The target is a phosphoribosylpyrophosphate synthetase from Marinilabiliaceae, possibly just one domain of it. The site spans several strands, neighbouring loops and nearby helices, and the binder is an antibody Fv.

Target sequence: MDTLSEAINTLIKEGFDENFRATEECVEALSSKKKYAPDALTIVKSYRFEGPTDPADEMVCFAIKANDGIKGTLVMSFNSEHSQAIETIQKIPGRI

Starting antibody: VH: QVQLKESGPGLVAPSQSLSITCTVSGFSLTSYRVNWIRQPPGKGLEWLGMIGKGGGTLYNSALKSRLSITKDNSKSQVFLKMNSLQTDDTARYYCARAEKLEFQQSALFYWGQGTLVTVSA VL: DIQMTQTTSSLSASLGDRVTISCRASHDVYNLLNWYQQKPDGTLKLLIYYADELNSGVPSRFSGSGSGTDYSLTISNLEQEDVATYFCQQELILPFTFGGGTKLEIK

In silico complex, binder last:
């Protein structure tokens, strides 16, 4: 009974239905095509998931709220190809 | 009833290899990953790596060239091997397992007692 | 790597005291922060996960708080059995890293 899909479905029911992607330069909303500076976003929840077989498939799902009211999720993999996206994600403030 | 127990050599000479066995009970190695952690005397904890349900591994990059984690699911055993030991590899070695919680899957809920390994000439 | 810092390495307090142990991360860890207790015999036990969630079987006098880069473990009404070393640990980014520990003693 896993876990990432269940968390995403729960977050969609809570209004987090946008999909965010971090690039080296910004965070992009994939549906609206809007681009956000990291400080225009807040990570309000974080969920860790193990992959189905390998530790390299491990992921973190962030629930994100933008300052314009848009809510969505961003999935971070521990895969090495995500290292630059990680630096951008680390600029996003957590909730206080 | 979840239990993990480490068994190791106690004393090892420098440049030799370390082998430690983690024997688990109360759960299947096909359903849970196992982590390895060490603690040098009087110092903090260092995560070494983990082995997943399917046998894939991930290592602390600082030690990756010297580490090997394997397992035997049928024997409920996980094996840590470390090559080219130095005196600063002296530590208590632990195996540990997380719990499957909806929001937290990597916190180490279950720990073995740890086994002391001394690397000395 | 995310560096975890516990600047207080040793702390003395009296029975019944309220004790706060601090932990700072080099980067925001978004509450993916755990607290462990190590008894003098070396046995380790998870106290708090996700910054403030109490593990089953842990006394309610233990609590976690904080956000961002700054986290705390609080022990209210200190008891003799609380003599231990306390470690924070981040689980946002591999390798998982621990604070240096805070050794708690009863004076």
């Amino acid at each position: 009974m896993d876990t990432l899909s269940e968390a995403i479905n729960t977050l969609i029911k809570e209004g987090f239905d946008e999909n965010f992607r971090a690039t080296e330069e910004c965070v992009e909303a994939l549906s609206s095509k809007k681009k956000y500076a990291p400080d225009a976003l807040t990570i309000v929840k974080s969920y860790r998931f193990e992959g189905p077989t390998d530790p390299a498939d491990e992921m973190v799902c962030f629930a994100i709220k933008a300052n314009d009211g848009i809510k969505g999720t961003l999935v971070m993999s521990f895969n090495s190809e995500h290292s630059q996206a990680i630096e951008t994600i680390q600029k996003i403030p957590g909730r206080i | 009833q979840v239990q993990l127990k480490e068994s190791g050599p106690g004393l090892v000479a420098p440049s030799q290899s370390l082998s430690i066995t983690c024997t688990v009970s109360g759960f299947s190695l096909t359903s849970y990953r196992v982590n390895w952690i060490r603690q040098p005397p009087g110092k903090g904890l260092e995560w070494l790596g983990m082995i997943g349900k399917g046998g894939g591994t991930l290592y602390n990059s600082a030690l990756k060239s010297r580490l090997s984690i394997t397992k035997d699911n049928s024997k409920s055993q996980v094996f840590l091997k470390m090559n080219s030991l130095q005196t600063d590899d002296t530590a208590r070695y632990y195996c540990a397992r997380a719990e499957k919680l909806e929001f937290q899957q990597s916190a180490l809920f279950y720990w073995g007692q740890g086994t002391l390994v001394t690397v000395s000439a | 790597d995310i560096q975890m810092t516990q600047t207080t390495s040793s702390l003395s307090a009296s029975l019944g005291d309220r004790v706060t142990i601090s932990c700072r991360a080099s980067h925001d860890v978004y509450n993916l922060l755990n607290w462990y207790q190590q008894k003098p015999d070396g046995t380790l036990k998870l106290l708090i996960y996700y910054a403030d969630e109490l593990n089953s079987g842990v006394p309610s006098r233990f609590s976690g708080s904080g956000s961002g880069t700054d986290y705390s473990l609080t022990i209210s009404n200190l008891e003799q059995e609380d003599v231990a070393t306390y470690f924070c640990q981040q689980e946002l980014i591999l390798p998982f890293t621990f604070g240096g520990g805070t050794k708690l003693e009863i004076k």

All structures and binding changes here are computed predictions, not observations. Numbering runs sequentially along each chain, without an antibody scheme. Each candidate is made from and compared with the reference, the best design so far.

## Candidate 1

What does heavy-chain Ser106→Ile do in CDR-H3?

Result: Predicted binding is about the same, so the reference stays. Serine's hydrogen bond to target Arg48 disappears, and isoleucine finds no lasting partner. New packing elsewhere, against target Tyr47 and Glu50, may compensate.

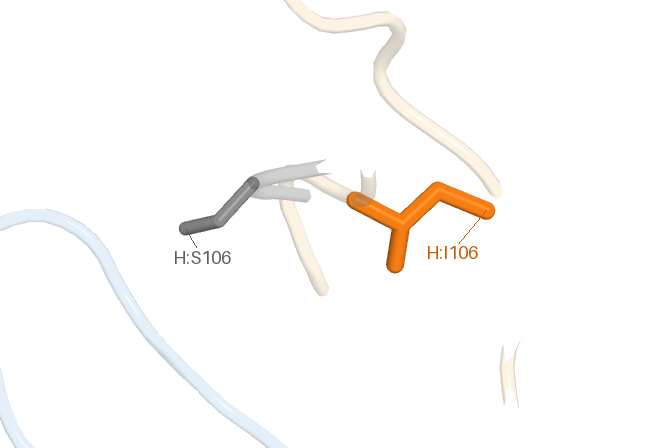
Heavy-chain Ser106→Ile, old side chain gray and new orange, with no target residue (blue in other close-ups) near enough to draw. Here and below, any dashes link polar atoms that lie close in one sampled model; the text follows the consensus of the predictions, so the two can differ.

## Candidate 2

How do heavy-chain Gly54→Tyr (CDR-H2) and light-chain Tyr30→Phe (CDR-L1) fare together?

Result: They are predicted to weaken binding. The glycine bonded backbone to backbone with target Thr53. The original tyrosine hydrogen-bonded to the backbone of target Ile89 and Ile92, which phenylalanine's ring cannot do. No reliable structure emerges, and neither swap can be singled out.

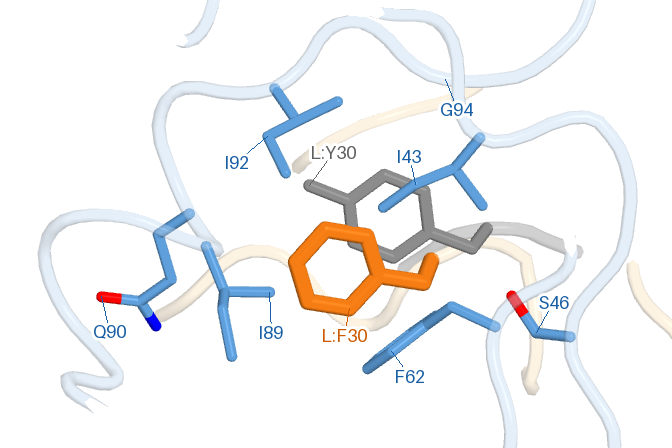
Light-chain Tyr30→Phe with target Ile43, Phe62, Ile89 and Ile92.

## Candidate 3

What follows from light-chain Leu32→Asp in CDR-L1?

Result: A weaker binder is expected. Leucine packed against target Ser46. The new complex is uncertain, but burying a charge there could be costly.

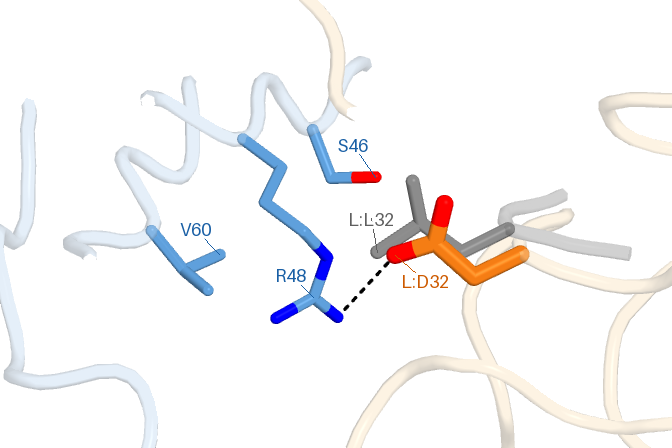
Light-chain Leu32→Asp with target Ser46, Arg48 and Val60.

## Candidate 4

What about light-chain Tyr30→Trp with light-chain Glu91→Asp in CDR-L3?

Result: The pair is predicted to weaken binding. Tyrosine rested against target Ile43, Phe62 and Gly94, and glutamate against target Arg48. Tryptophan is bulkier and lacks the hydroxyl, but with two swaps and no dependable structure, the cause is unresolved.

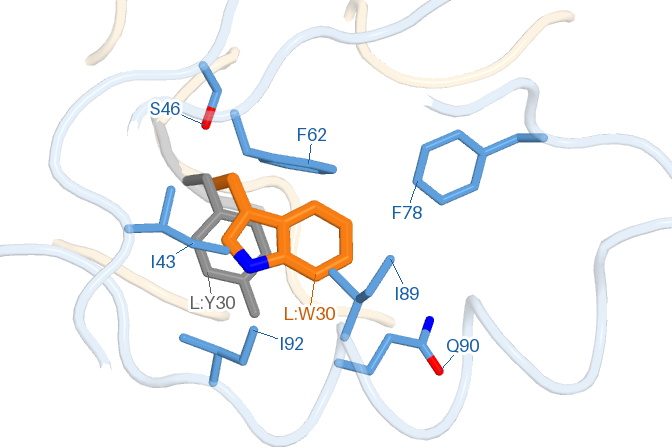
Light-chain Tyr30→Trp with target Ile43, Phe62, Phe78 and Ile89.

## Candidate 5

How does heavy-chain Ser106→Glu compare?

Result: This candidate is expected to bind more weakly. Glutamate might have paired with serine's partner, target Arg48, but it cannot be placed reliably. Since isoleucine was tolerated, charge is a likelier problem than size, perhaps through nearby target Glu58.

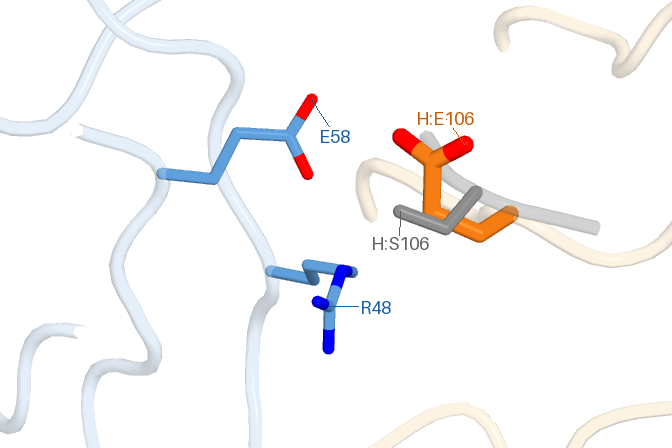
Heavy-chain Ser106→Glu with target Arg48 and Glu58.

## Candidate 6

What is the effect of light-chain Phe96→Val in CDR-L3?

Result: Binding is predicted to weaken. The aromatic ring lay against target Arg48. Valine is probably too short to replace it, though the new arrangement is uncertain.

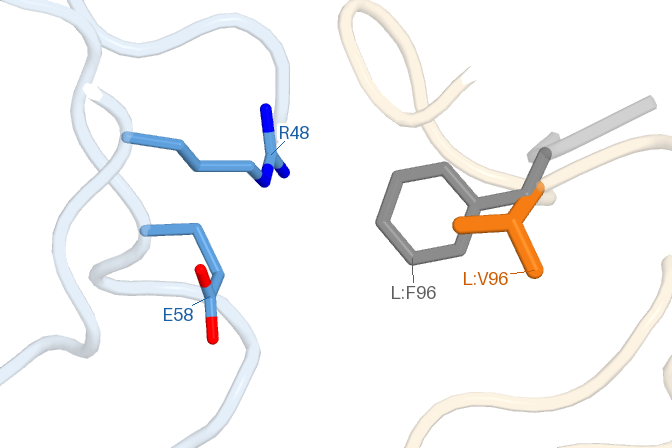
Light-chain Phe96→Val with target Arg48 and Glu58.

## Candidate 7

What do heavy-chain Lys100→Arg (CDR-H3) and light-chain Ile93→Leu (CDR-L3) do together?

Result: They are predicted to strengthen binding, and both enter the reference. Lysine only grazed target Glu50, whereas arginine forms a salt bridge with it. Leucine turns isoleucine's glancing contacts into packing against target Met76, Phe78 and Ile86, suggesting that its branching suits this hydrophobic patch. Either swap, or both, could be responsible.

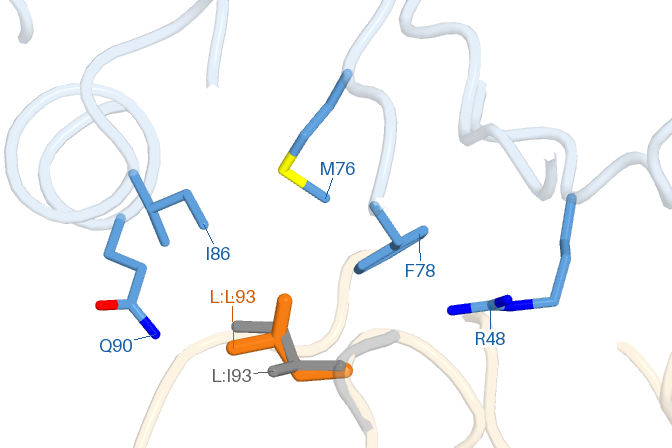
Light-chain Ile93→Leu with target Met76, Phe78 and Ile86.

## Candidate 8

What happens with heavy-chain Ala98→Arg in CDR-H3?

Result: This is expected to be a stronger binder and becomes the reference. Alanine had no persistent contact, while arginine forms salt bridges with target Glu50 and Glu58. These apparently outweigh its closeness to positively charged target Arg48 and a lost backbone bond between heavy-chain Gly54 and target Thr53.

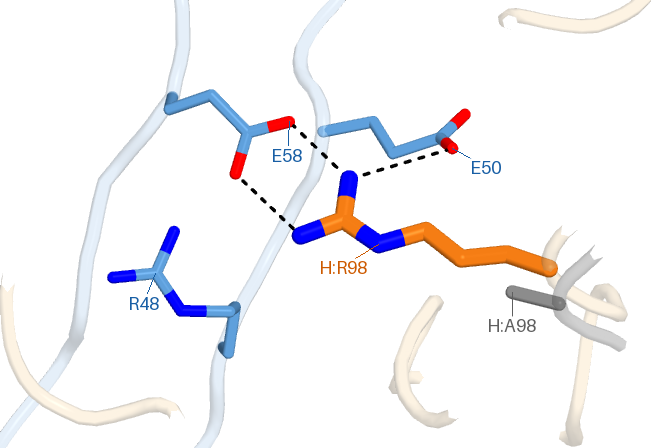
Heavy-chain Ala98→Arg with target Arg48, Glu50 and Glu58.

## Candidate 9

How does binding respond to heavy-chain Arg33→Ser (CDR-H1) with heavy-chain Ser106→Gly?

Result: It is predicted to strengthen, and both swaps are kept. The first trades salt bridges with target Glu50 and Glu58 for a hydrogen bond to Glu50. The second replaces a serine that no longer held the target with a glycine that brushes target Arg48.

Heavy-chain Gly54, Phe103 and Gln104 gain hydrogen bonds to the target backbone at Thr53, Arg48 and Ser46, respectively. Smaller residues may let the loops settle while heavy-chain Arg98 serves both glutamates, but the swaps' contributions cannot be separated.

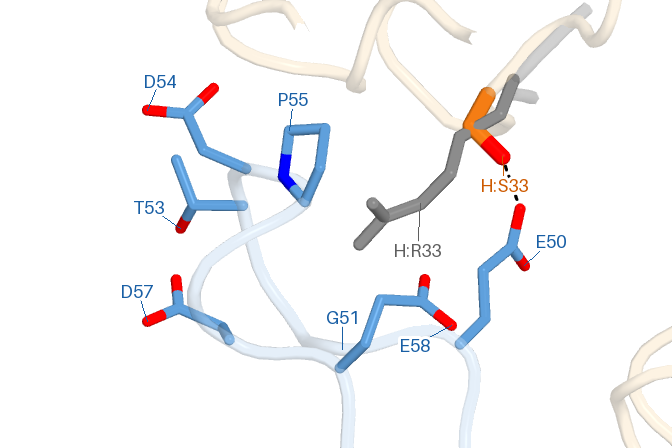
Heavy-chain Arg33→Ser with target Glu50, Asp54 and Glu58.

## Candidate 10

What does the charge reversal light-chain Glu91→Arg do?

Result: It is predicted to weaken binding greatly. Arginine keeps the backbone hydrogen bond to target Arg48 but not glutamate's packing there. It gains a salt bridge to target Glu58 as heavy-chain Arg98 loses its own. The swap seems to take over an existing partner while adding positive charge beside target Arg48.

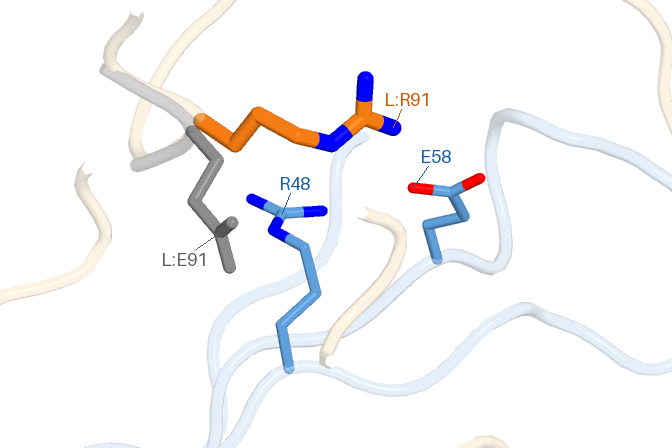
Light-chain Glu91→Arg with target Arg48 and Glu58.

## Candidate 11

What comes of heavy-chain Gln105→Asp (CDR-H3) with light-chain Leu94→Asn (CDR-L3)?

Result: A much weaker binder is expected. Aspartate keeps the hydrogen bonds to the target backbone, but loses glutamine's packing against target Phe49 and puts negative charge near target Glu50. Asparagine gives up leucine's hydrophobic contact with target Phe78. Heavy-chain Lys53 also loses its bonds to target Gly51 and Thr53. Both swaps plausibly hurt.

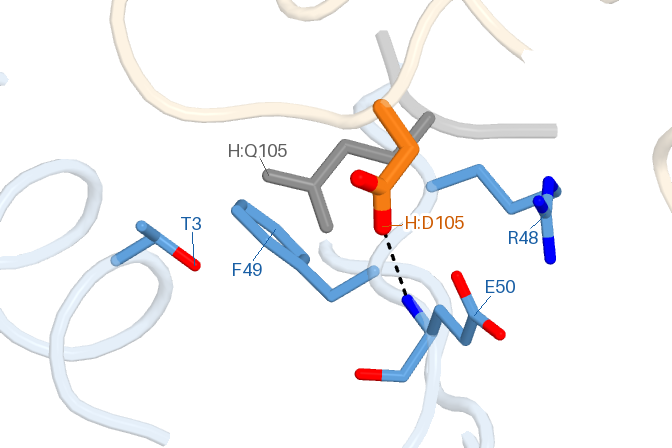
Heavy-chain Gln105→Asp with target Thr3, Arg48, Phe49 and Glu50.

## Candidate 12

How does light-chain Leu93→Phe fare?

Result: Little change in binding is predicted, and leucine stays. Phenylalanine covers the same hydrophobic patch and also reaches target Gln90, while heavy-chain Met50 loses touch with target Glu58. The extra bulk appears to fit without adding anything overall.

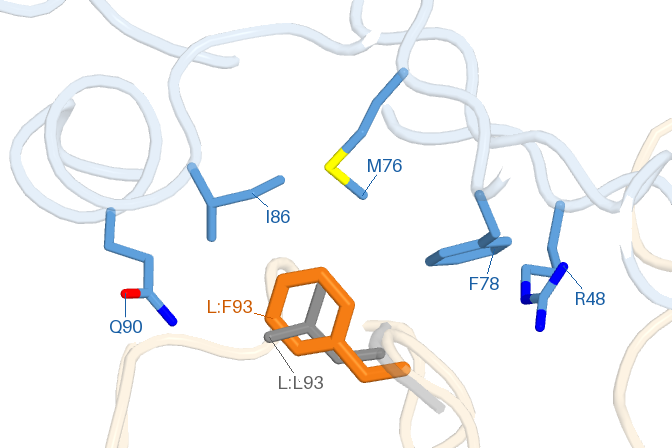
Light-chain Leu93→Phe with target Met76, Phe78, Ile86 and Gln90.

## Candidate 13

What happens with light-chain Leu32→Tyr?

Result: Binding is predicted to weaken sharply. Tyrosine retains leucine's packing against target Ser46 and Val60, adding a hydrogen bond to Ser46 and contact with Arg48. These local gains do not explain the outcome. The larger ring may shift the antibody, since heavy-chain Lys53 loses its bonds to target Gly51 and Thr53.

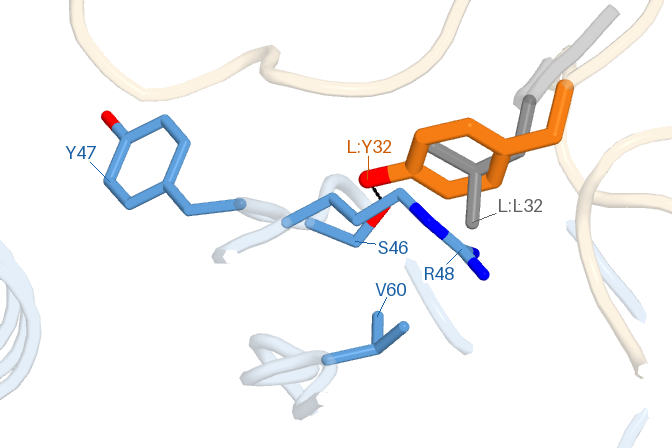
Light-chain Leu32→Tyr with target Ser46, Tyr47, Arg48 and Val60.

## Candidate 14

What is the effect of light-chain Leu93→Thr?

Result: This is expected to be a weaker binder. Threonine still touches target Phe78 but loses Met76 and Ile86. A short, polar side chain probably covers this patch less well than leucine or phenylalanine.

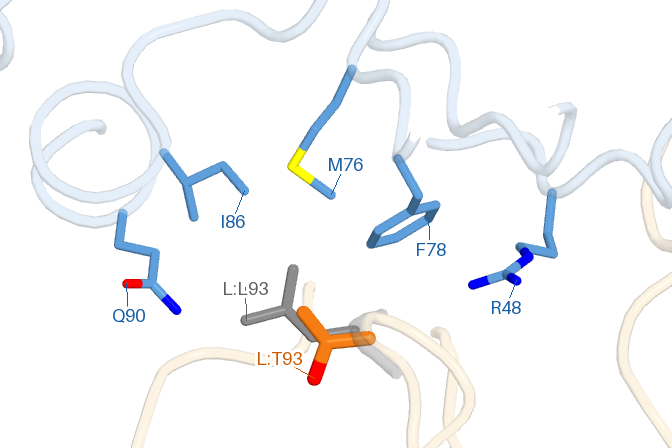
Light-chain Leu93→Thr with target Met76, Phe78 and Ile86.

## Candidate 15

What about heavy-chain Gly54→Lys with light-chain Leu94→Ile?

Result: Predicted binding holds roughly steady, and the reference stands. Isoleucine preserves the contact with target Phe78, and lysine replaces glycine's backbone bond to target Thr53 with packing. Heavy-chain Lys53 again loses its bonds to target Gly51 and Thr53, so that loss alone is unlikely to explain candidates 11 and 13.

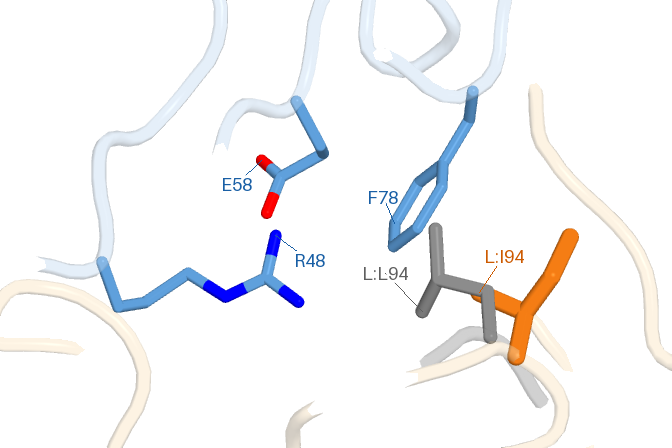
Light-chain Leu94→Ile with target Arg48, Glu58 and Phe78.

## Candidate 16

What does light-chain Glu91→Asp do on its own?

Result: The swap is predicted to strengthen binding and is kept. Aspartate retains the backbone hydrogen bond to target Arg48 without glutamate's packing, and light-chain Leu92 gains contact with target Val60. The shorter acid may allow a closer fit while preserving a favorable charge. This casts suspicion on the tryptophan in candidate 4, although the reference has changed since then.

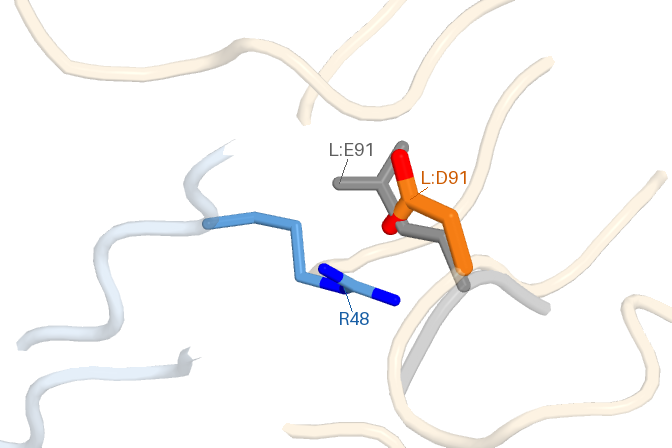
Light-chain Glu91→Asp with target Arg48.

## What the target wants

Candidate 16 is the best design and is expected to be a far stronger binder than the start. It carries heavy-chain Arg33→Ser, Ala98→Arg, Lys100→Arg and Ser106→Gly, plus light-chain Glu91→Asp and Ile93→Leu.

Final antibody: VH: QVQLKESGPGLVAPSQSLSITCTVSGFSLTSYSVNWIRQPPGKGLEWLGMIGKGGGTLYNSALKSRLSITKDNSKSQVFLKMNSLQTDDTARYYCARRERLEFQQGALFYWGQGTLVTVSA VL: DIQMTQTTSSLSASLGDRVTISCRASHDVYNLLNWYQQKPDGTLKLLIYYADELNSGVPSRFSGSGSGTDYSLTISNLEQEDVATYFCQQDLLLPFTFGGGTKLEIK

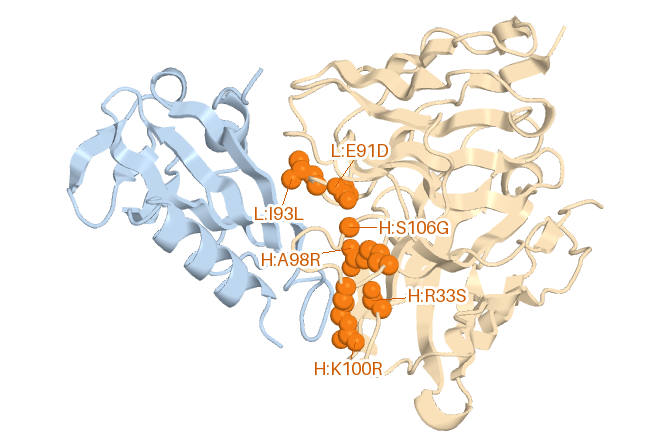
The final complex, target pale blue and binder pale orange, with side chains that differ from the start as orange spheres.

Around target Arg48, Glu50 and Glu58, the predictions favor carefully placed charge: heavy-chain Arg98 for the glutamates, and the short acid of light-chain Asp91 and the ring of Phe96 for the arginine. Heavy-chain Arg100 is less certain, as its salt bridge is absent from the final model. Small residues at heavy-chain 33 and 106 are favored as a pair, with heavy-chain 103 to 105 hydrogen-bonding along the target backbone.

On the hydrophobic side, they favor leucine or phenylalanine at light-chain 93 and leucine or isoleucine at 94, both against target Phe78. Light-chain Tyr30, which combines packing with hydrogen bonds, and Leu32 appear best left alone.

They disfavor arginine at light-chain 91, aspartate or tyrosine at light-chain 32, small side chains at light-chain 93 and 96, and an acid at heavy-chain 106 or possibly 105.